# Designing a helical minibinder against ribosome hibernation promoting factor

A surface that mixes greasy side chains with acidic ones poses a chemical problem: a binder has to cover the nonpolar patches without stranding charges or backbone groups that water would otherwise satisfy. The site considered here, on ribosome hibernation promoting factor from an Acidobacteriota bacterium, set leucines and tyrosines among aspartates, glutamates and histidines. All structures and binding outcomes below were predicted by computation, and none was measured.

Target sequence, possibly one domain of the protein: MTIDITGRHLELTPALREHAEEKISKLGRLVEDLDIHVTLAAEKHRYTCTIVARGRTGVHTGETTGDDLYATIHEAVDVLARRLRKNKTSRLSDRREGAPTIRRLEEAEPTTAEGGQA

Starting binder: SDEILKKILEFLKQALKDVEKMIRAIKKALDKIEDEAKKSETFKKIEDYLHKIYHALQILKIVVYFAIQEVERERRRQR

A model of the two together, with the target as the first chain:
């Protein structure tokens, strides 16, 4: 797994880089062989954290904006982690006790899913 | 020893609170200067420095938070 962090209008000190890398490295526990690119951008007192994770199964992106640098980074990692877990759960579900029925997906949809009678 | 780690943890938690107070103070200053910075190059320079201070405090907050985590991890390992 590789992690590349770029700062825009924000001084990316060695300490910030090291700790951000540690937080982001937790994504490697979900999916192996990730190639991760992170952009930390500042505009006035607001921050945007964009994480692009490239793996064998495709490209996944998480992006958040806020006025707290720590929380903005944490939220972007959390968004991406949830997406990676969703992909993993779907694959495991297909391998275990038969494929989950389409009914669960239809319940997540609006009126049309309700018309399908969950 | 765990007693030293406990004292360091207390100091770091207090430092975190102090950094958060400074961040709030700078944010208030940024809010107050916003309109003047649009009209004056001098106020724009001041605003730019306030933004630099704000970013430095945000980075310091992250470092302090991770120091707390490291101390807590070491305390758990010693149990």
């Amino acid at each position: 797994m590789t992690i590349d962090i770029t700062g825009r209008h924000l001084e990316l000190t060695p300490a910030l880089r090291e700790h951000a890398e540690e937080k982001i490295s937790k994504l490697g526990r979900l999916v192996e062989d990730l190639d991760i690119h992170v952009t930390l951008a500042a505009e006035k007192h607001r921050y945007t954290c964009t994480i692009v994770a490239r793996g064998r199964t495709g490209v996944h992106t998480g992006e958040t904006t806020g006025d707290d640098l720590y929380a903005t980074i944490h939220e972007a990692v959390d968004v991406l982690a949830r997406r990676l877990r969703k992909n993993k759960t779907s694959r495991l579900s297909d391998r275990r006790e038969g494929a989950p029925t389409i009914r669960r997906l239809e319940e997540a949809e609006p009126t049309t899913a309700e018309g399908g009678q969950a | 020893s765990d007693e030293i780690l406990k004292k360091i943890l207390e100091f770091l938690k207090q430092a975190l609170k102090d950094v958060e107070k400074m961040i709030r103070a700078i944010k208030k200053a940024l809010d107050k200067i916003e309109d003047e910075a649009k009209k004056s190059e001098t106020f724009k320079k001041i605003e730019d420095y306030l933004h630099k201070i704000y970013h430095a405090l945000q980075i310091l907050k992250i470092v302090v938070y991770f120091a707390i985590q490291e101390v807590e991890r070491e305390r758990r390992r010693q149990r």

The 79-residue binder made most of its contacts through its second helix, with support from the first. Each round mutated the best binder so far, called the reference, and was judged against it.

## Round 1: His55→Phe + Glu70→Lys

The binder's His55 lay against target Leu10 and Tyr47, and hydrogen-bonded to that tyrosine and the backbone of target Lys44. Binder Glu70 had no stable partner.

Together, the mutations were predicted to boost binding, and the variant became the reference. Phe55 gave up the hydrogen bonds but nestled among target Leu10, Glu11, Tyr47 and Leu69. Lys70 grazed target Glu18, and binder Arg73 gained a salt bridge to target Glu22. A nonpolar ring plausibly suited the leucine-lined pocket, and a positive charge the acidic helix, but their contributions could not be separated.

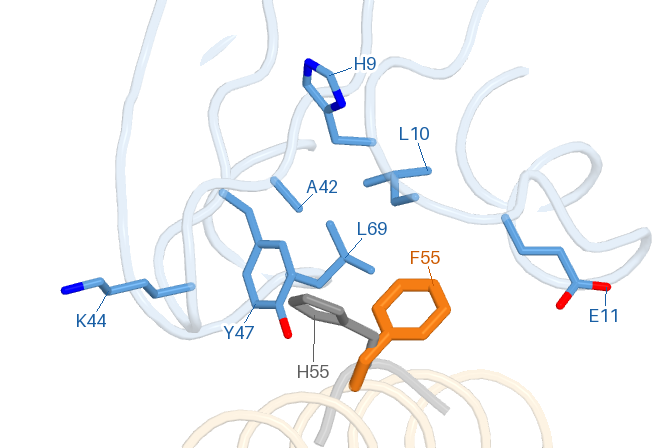
His55→Phe near target Leu10, Glu11, Tyr47 and Leu69, with the old side chain in gray, the new one in orange and target residues in blue. In every panel, a dashed line is a polar contact in that particular model; some don't hold up in repeat predictions, and the text doesn't count them.

## Round 2: Val63→Glu

Val63 of the binder only brushed target Ala15. Replacing it left predicted affinity essentially unchanged, and the reference stood. Glu63 rested more fully on the alanine but gained no charged partner, suggesting a tolerant position at the rim of the interface.

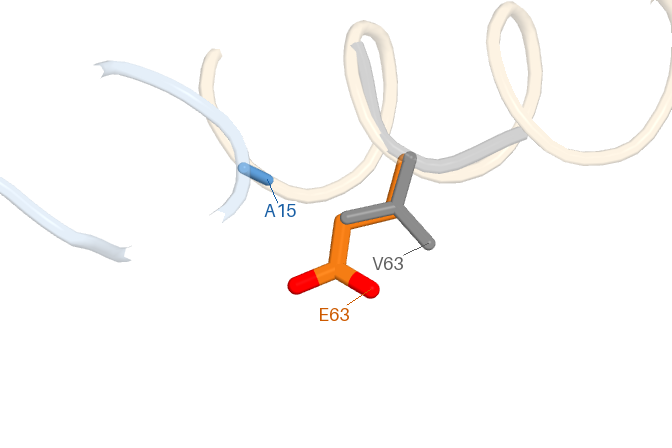
Val63→Glu beside target Ala15.

## Round 3: Tyr54→Ile

The binder's Tyr54 leaned on target His45 and Tyr47 and hydrogen-bonded to the backbone of target Asp67. Predicted affinity held about level with isoleucine, so the tyrosine stayed.

Ile54 retained only the histidine contact. Binder Lys27 replaced Leu30 against that same histidine, and binder Glu20 came close to the like-charged target Asp68. The contacts did not explain why these changes cost so little.

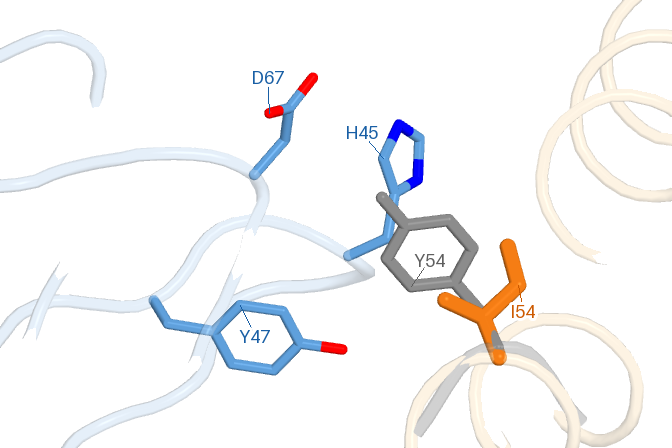
Tyr54→Ile with target His45, Tyr47 and Asp67.

## Round 4: Gln58→Met

Binder Gln58 sat against target Tyr47, Asp68 and Leu69, forming a hydrogen bond to the leucine's backbone. Methionine was predicted to diminish binding and was not kept.

Met58 touched the same residues but lacked the hydrogen bond. Since the two side chains have similar reach, the loss probably came from covering a polar backbone group without giving it a partner.

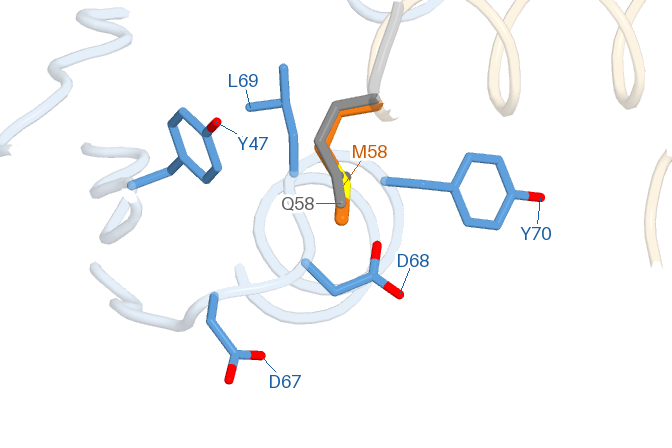
Gln58→Met among target Tyr47, Asp67, Asp68, Leu69 and Tyr70.

## Round 5: Phe55→Val

The reference's Phe55 occupied the pocket formed by target Leu10, Glu11, Tyr47 and Leu69. With valine there, predicted affinity decreased sharply, and the mutation was discarded.

No reliable bound arrangement emerged. Valine is nonpolar, but short and less comfortable in a helix. Both histidine and phenylalanine had supported a complex, so the pocket seemed to need the reach of a ring.

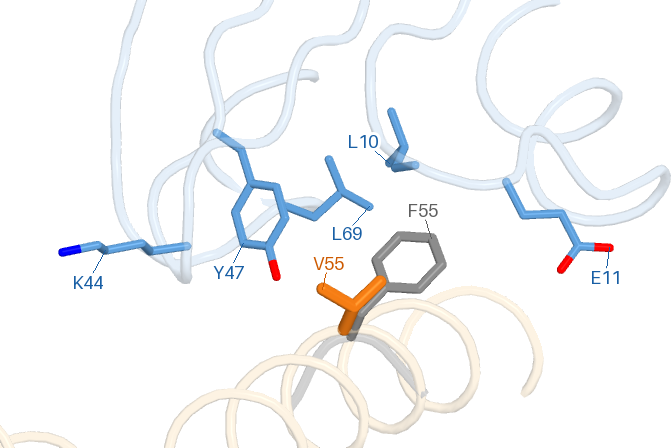
Phe55→Val with target Leu10, Glu11, Lys44, Tyr47 and Leu69.

## Round 6: Met22→Ala + Lys61→Asn

Binder Met22 had no lasting contact with the target, whereas Lys61 formed a salt bridge with target Asp68. The pair of mutations was predicted to diminish binding severely, leaving the reference in place.

The variant could not be placed on the target with confidence. Losing the salt bridge was the likelier cause, although this round alone could not exclude an effect of Met22 on the binder's fold.

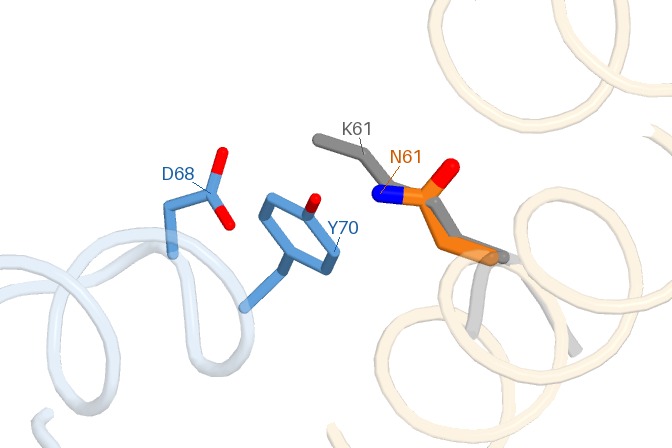
Lys61→Asn near target Asp68 and Tyr70, with the variant laid onto the earlier design's pose.

## Round 7: Lys27→Glu + Tyr65→Val

Lys27, on the binder's first helix, paired with target Asp67, while binder Tyr65 rested on target Tyr70. A large decrease in predicted affinity followed, and neither mutation was retained.

The binding geometry became uncertain. Glutamate could have repelled the aspartate, and valine might have fallen short of the target's tyrosine. Either or both could have been responsible.

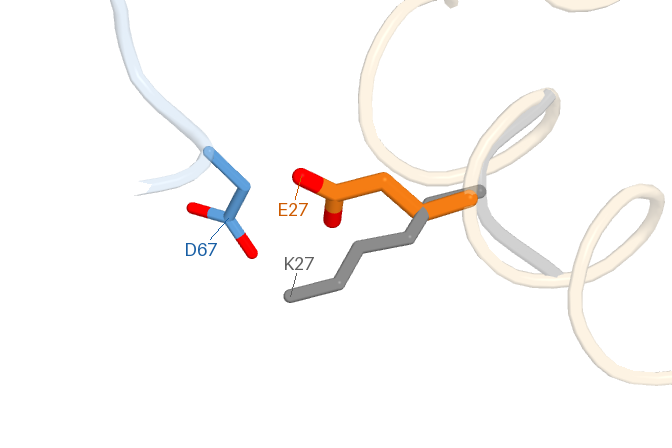
Lys27→Glu beside target Asp67, with the variant overlaid on the earlier design's pose.

## Round 8: Lys61→Val

This mutation replaced only binder Lys61, the salt-bridge partner of target Asp68. Predicted affinity decreased steeply, so the lysine remained.

No trustworthy complex was found. Valine has neither the length nor the charge to engage an aspartate. The result showed that replacing Lys61 could suffice for a loss like that of round 6, and suggested that its salt bridge anchored the helix.

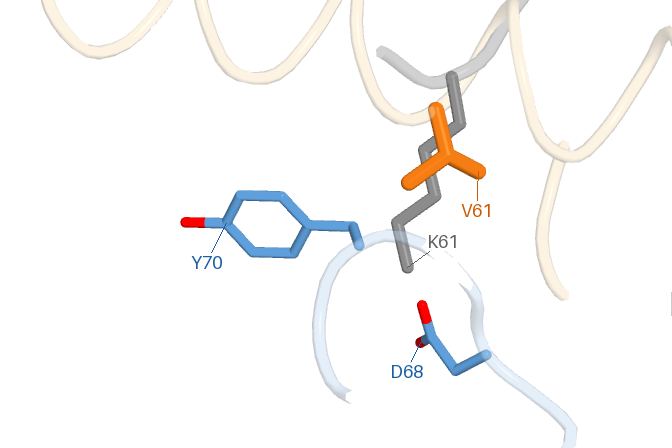
Lys61→Val near target Asp68 and Tyr70.

## Round 9: Gln58→Asp

The binder's Gln58 tucked against target Tyr47 and Asp68 while hydrogen-bonding to the backbone of target Leu69. Aspartate was predicted to diminish binding greatly and was dropped.

The prediction did not settle on a convincing pose. Aspartate is shorter than glutamine, its carboxylate cannot donate a hydrogen bond, and it would bring negative charge toward target Asp67 and Asp68. That may explain why it fared worse than neutral methionine.

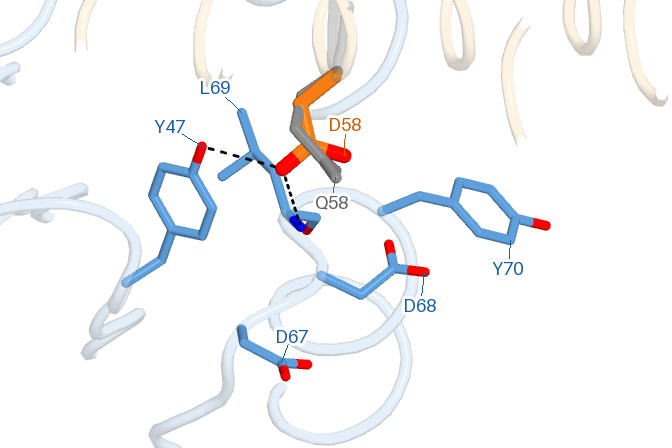
Gln58→Asp with target Tyr47, Asp67, Asp68, Leu69 and Tyr70.

## Round 10: Gln58→Ile + Ile62→Phe

Alongside Gln58 and its backbone hydrogen bond to target Leu69, binder Ile62 fitted among target Ala15, His19, Leu69 and Tyr70. Changing both decreased predicted affinity by a wide margin, and the reference was unaltered.

The binder was modelled in a different pose, with Ile58 on target His37 and Val52, and Phe62 against those residues and target Asp35, Ala53, Arg54 and Val59. A missing hydrogen bond, an oversized ring or both may have disfavored the original site.

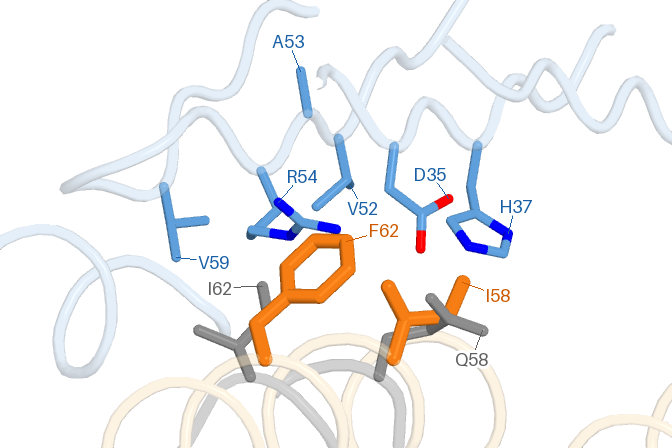
Gln58→Ile + Ile62→Phe near target Asp35, His37, Val52, Ala53, Arg54 and Val59, with the old binder laid onto the new pose.

## Round 11: Arg73→Lys

Binder Arg73 formed a salt bridge with target Glu22. The swap made no appreciable difference to predicted affinity, and arginine was kept. Lys73 found no persistent partner, which suggested that this peripheral bridge contributed little, at least while the position stayed positive.

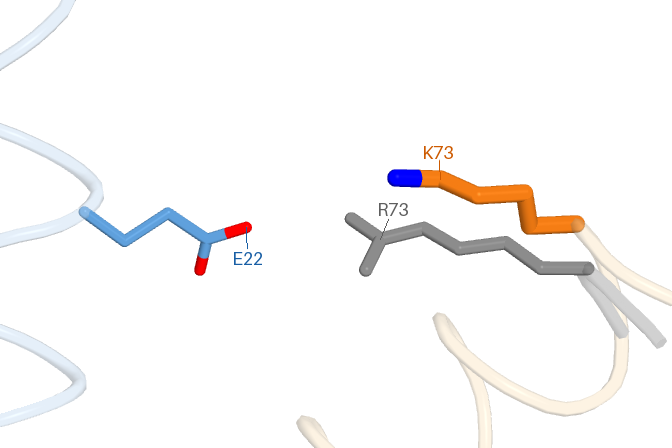
Arg73→Lys beside target Glu22.

## Round 12: Lys61→Leu + Ile62→Met

Binder Lys61 paired with target Asp68, and its neighbor Ile62 contacted target Ala15, His19, Leu69 and Tyr70. These mutations were predicted to diminish binding drastically and were set aside.

The variant had no dependable docking position. Leucine, like asparagine and valine before it, removed the charge at position 61, which could account for the result. The effect of Met62 itself remained unknown.

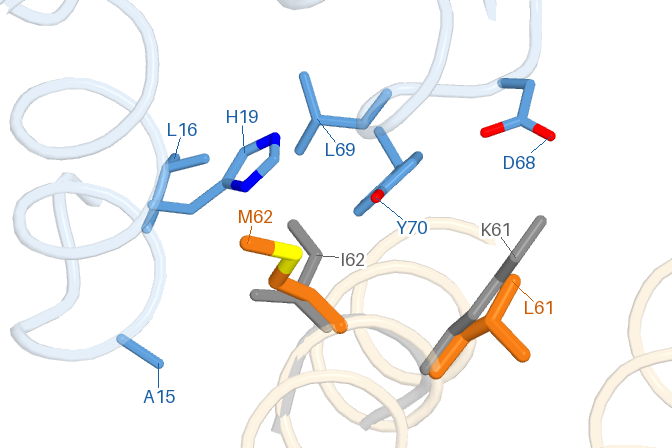
Lys61→Leu + Ile62→Met near target Ala15, His19, Asp68, Leu69 and Tyr70, with the variant superposed on the earlier design's pose.

## Round 13: Phe66→Leu

The binder's Phe66 lay across target Glu18 and His19. Predicted affinity increased with leucine, and this design became the reference.

Leu66 contacted target Ala15 and Glu18, and binder Ile59 gained a contact with target Thr13. The smaller side chain may have let the helices settle together more snugly than the rigid ring had allowed.

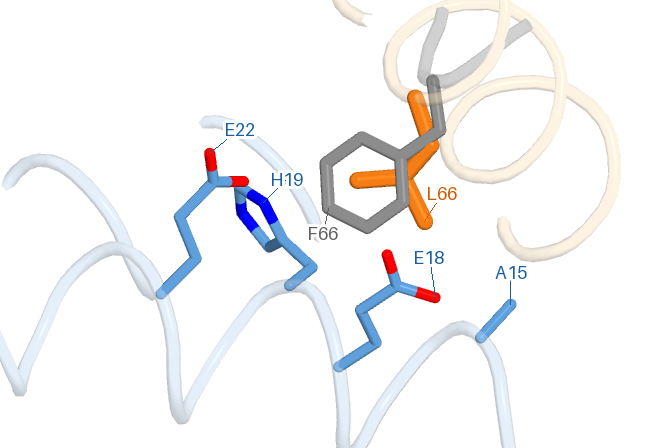
Phe66→Leu with target Ala15, Glu18, His19 and Glu22.

## Round 14: Tyr65→Lys

Binder Tyr65 rested against target Tyr70. Lysine was predicted to boost binding and was carried into the new reference.

Lys65 still lay on the target's tyrosine, while binder Gln58 lost its contact with target Asp68. No new salt bridge appeared, so the contacts did not explain the gain. Possibly lysine's long hydrocarbon stem preserved the packing while its charge complemented the acidic surroundings.

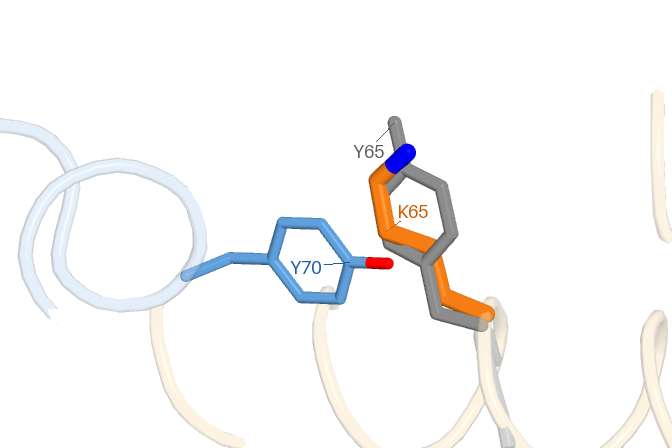
Tyr65→Lys against target Tyr70.

## Round 15: Lys27→Glu + Arg73→Ala

The binder's Lys27 and Arg73 formed salt bridges with target Asp67 and Glu22, respectively. Predicted affinity decreased when both were replaced, and the reference stood.

Glu27 sat close to the like-charged aspartate and Ala73 made no steady contact, although binder Gln69 picked up a hydrogen bond to target Glu22. Because the Arg73 bridge had seemed dispensable in round 11, repulsion at position 27 was the stronger suspect, but it was not tested alone.

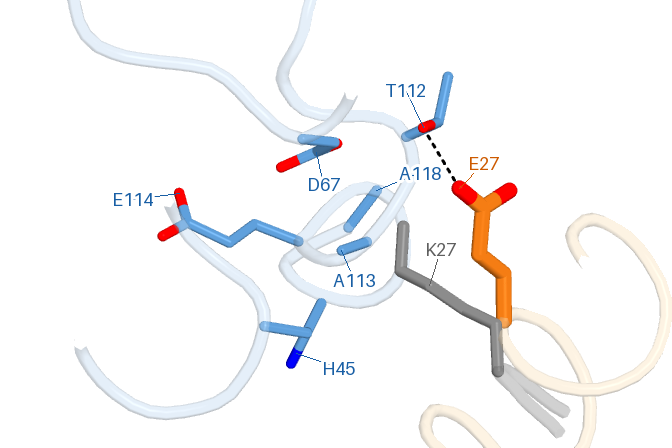
Lys27→Glu with target His45, Asp67 and residues of the target's C-terminal end.

## Round 16: Arg79→Gln

Arg79, the binder's last residue, had no regular contact with the target. Predicted affinity stayed about the same, and the mutation was not adopted. Gln79 was equally detached, so charge at this tip appeared to matter little.

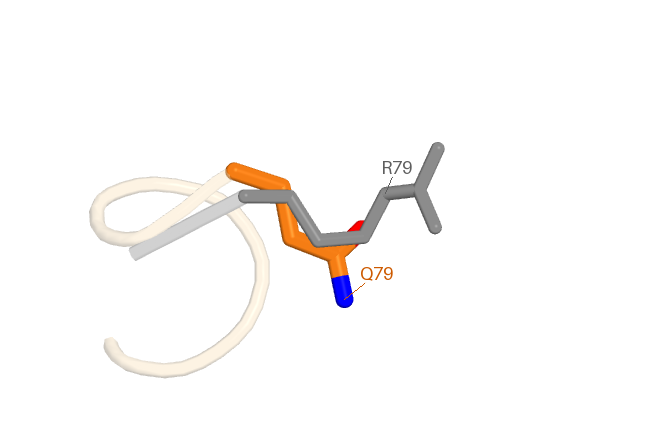
Arg79→Gln, with no target residue close enough to be drawn.

## Round 17: Met22→Ala

Met22, on the binder's first helix, made no sustained contact with the target. Alanine left predicted affinity much as it was, and the reference kept methionine. Ala22 also stayed clear of the target. Though tested on a later reference, this tolerance supported attributing the loss in round 6 to Lys61→Asn.

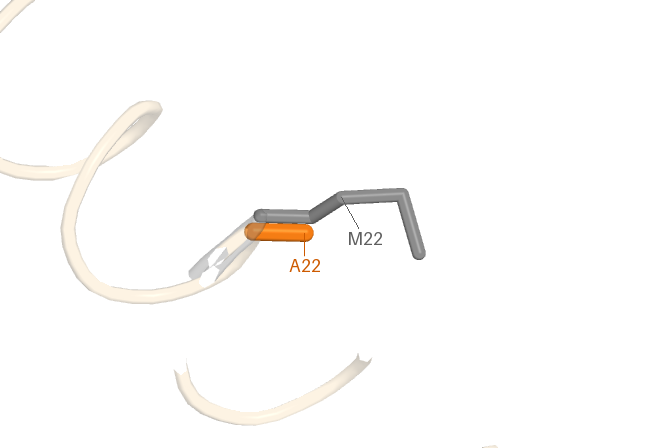
Met22→Ala, with no target residue near enough to be shown.

## The final design

The best design was the reference from round 14, carrying His55→Phe + Tyr65→Lys + Phe66→Leu + Glu70→Lys. Its predicted affinity was far higher than that of the starting binder, and its interface was modelled with confidence.

Final binder: SDEILKKILEFLKQALKDVEKMIRAIKKALDKIEDEAKKSETFKKIEDYLHKIYFALQILKIVVKLAIQKVERERRRQR

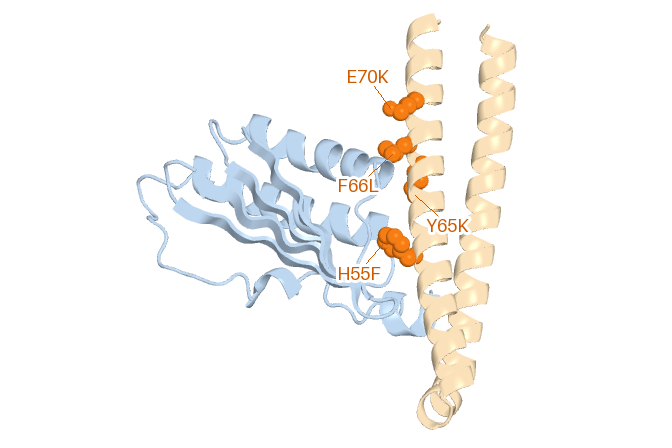
The final complex, with the target in pale blue, the binder in pale orange and side chains that differ from the start as orange spheres.

## What the predictions favored at this site

The predictions favored a helix with a well-fitted nonpolar core and precisely placed polar partners. Binder position 55 called for a ring, phenylalanine in the best design, between target Leu10, Tyr47 and Leu69. Position 58 preferred glutamine, whose amide hydrogen-bonded to the target backbone at Asp67 and Leu69 in the final model. Every variant lacking binder Lys61, the partner of target Asp68, lost heavily in predicted affinity.

Binder Ile59 and Ile62 filled out the core, though neither was mutated alone. Leucine was preferred to phenylalanine at binder position 66, beside target Ala15, and lysine to tyrosine at position 65, against target Tyr70. Around the edge, binder Lys27, Lys70 and Arg73 met target Asp67, Glu18 and Glu22, respectively, with weaker evidence for their individual value. Binder positions 22, 54, 63, 73 and 79 each tolerated the single substitution tried.

The predictions argued against a small side chain at binder position 55, a nonpolar or acidic one at 58, an uncharged one at 61 and, more tentatively, a negative charge at 27 facing the target's acidic loop.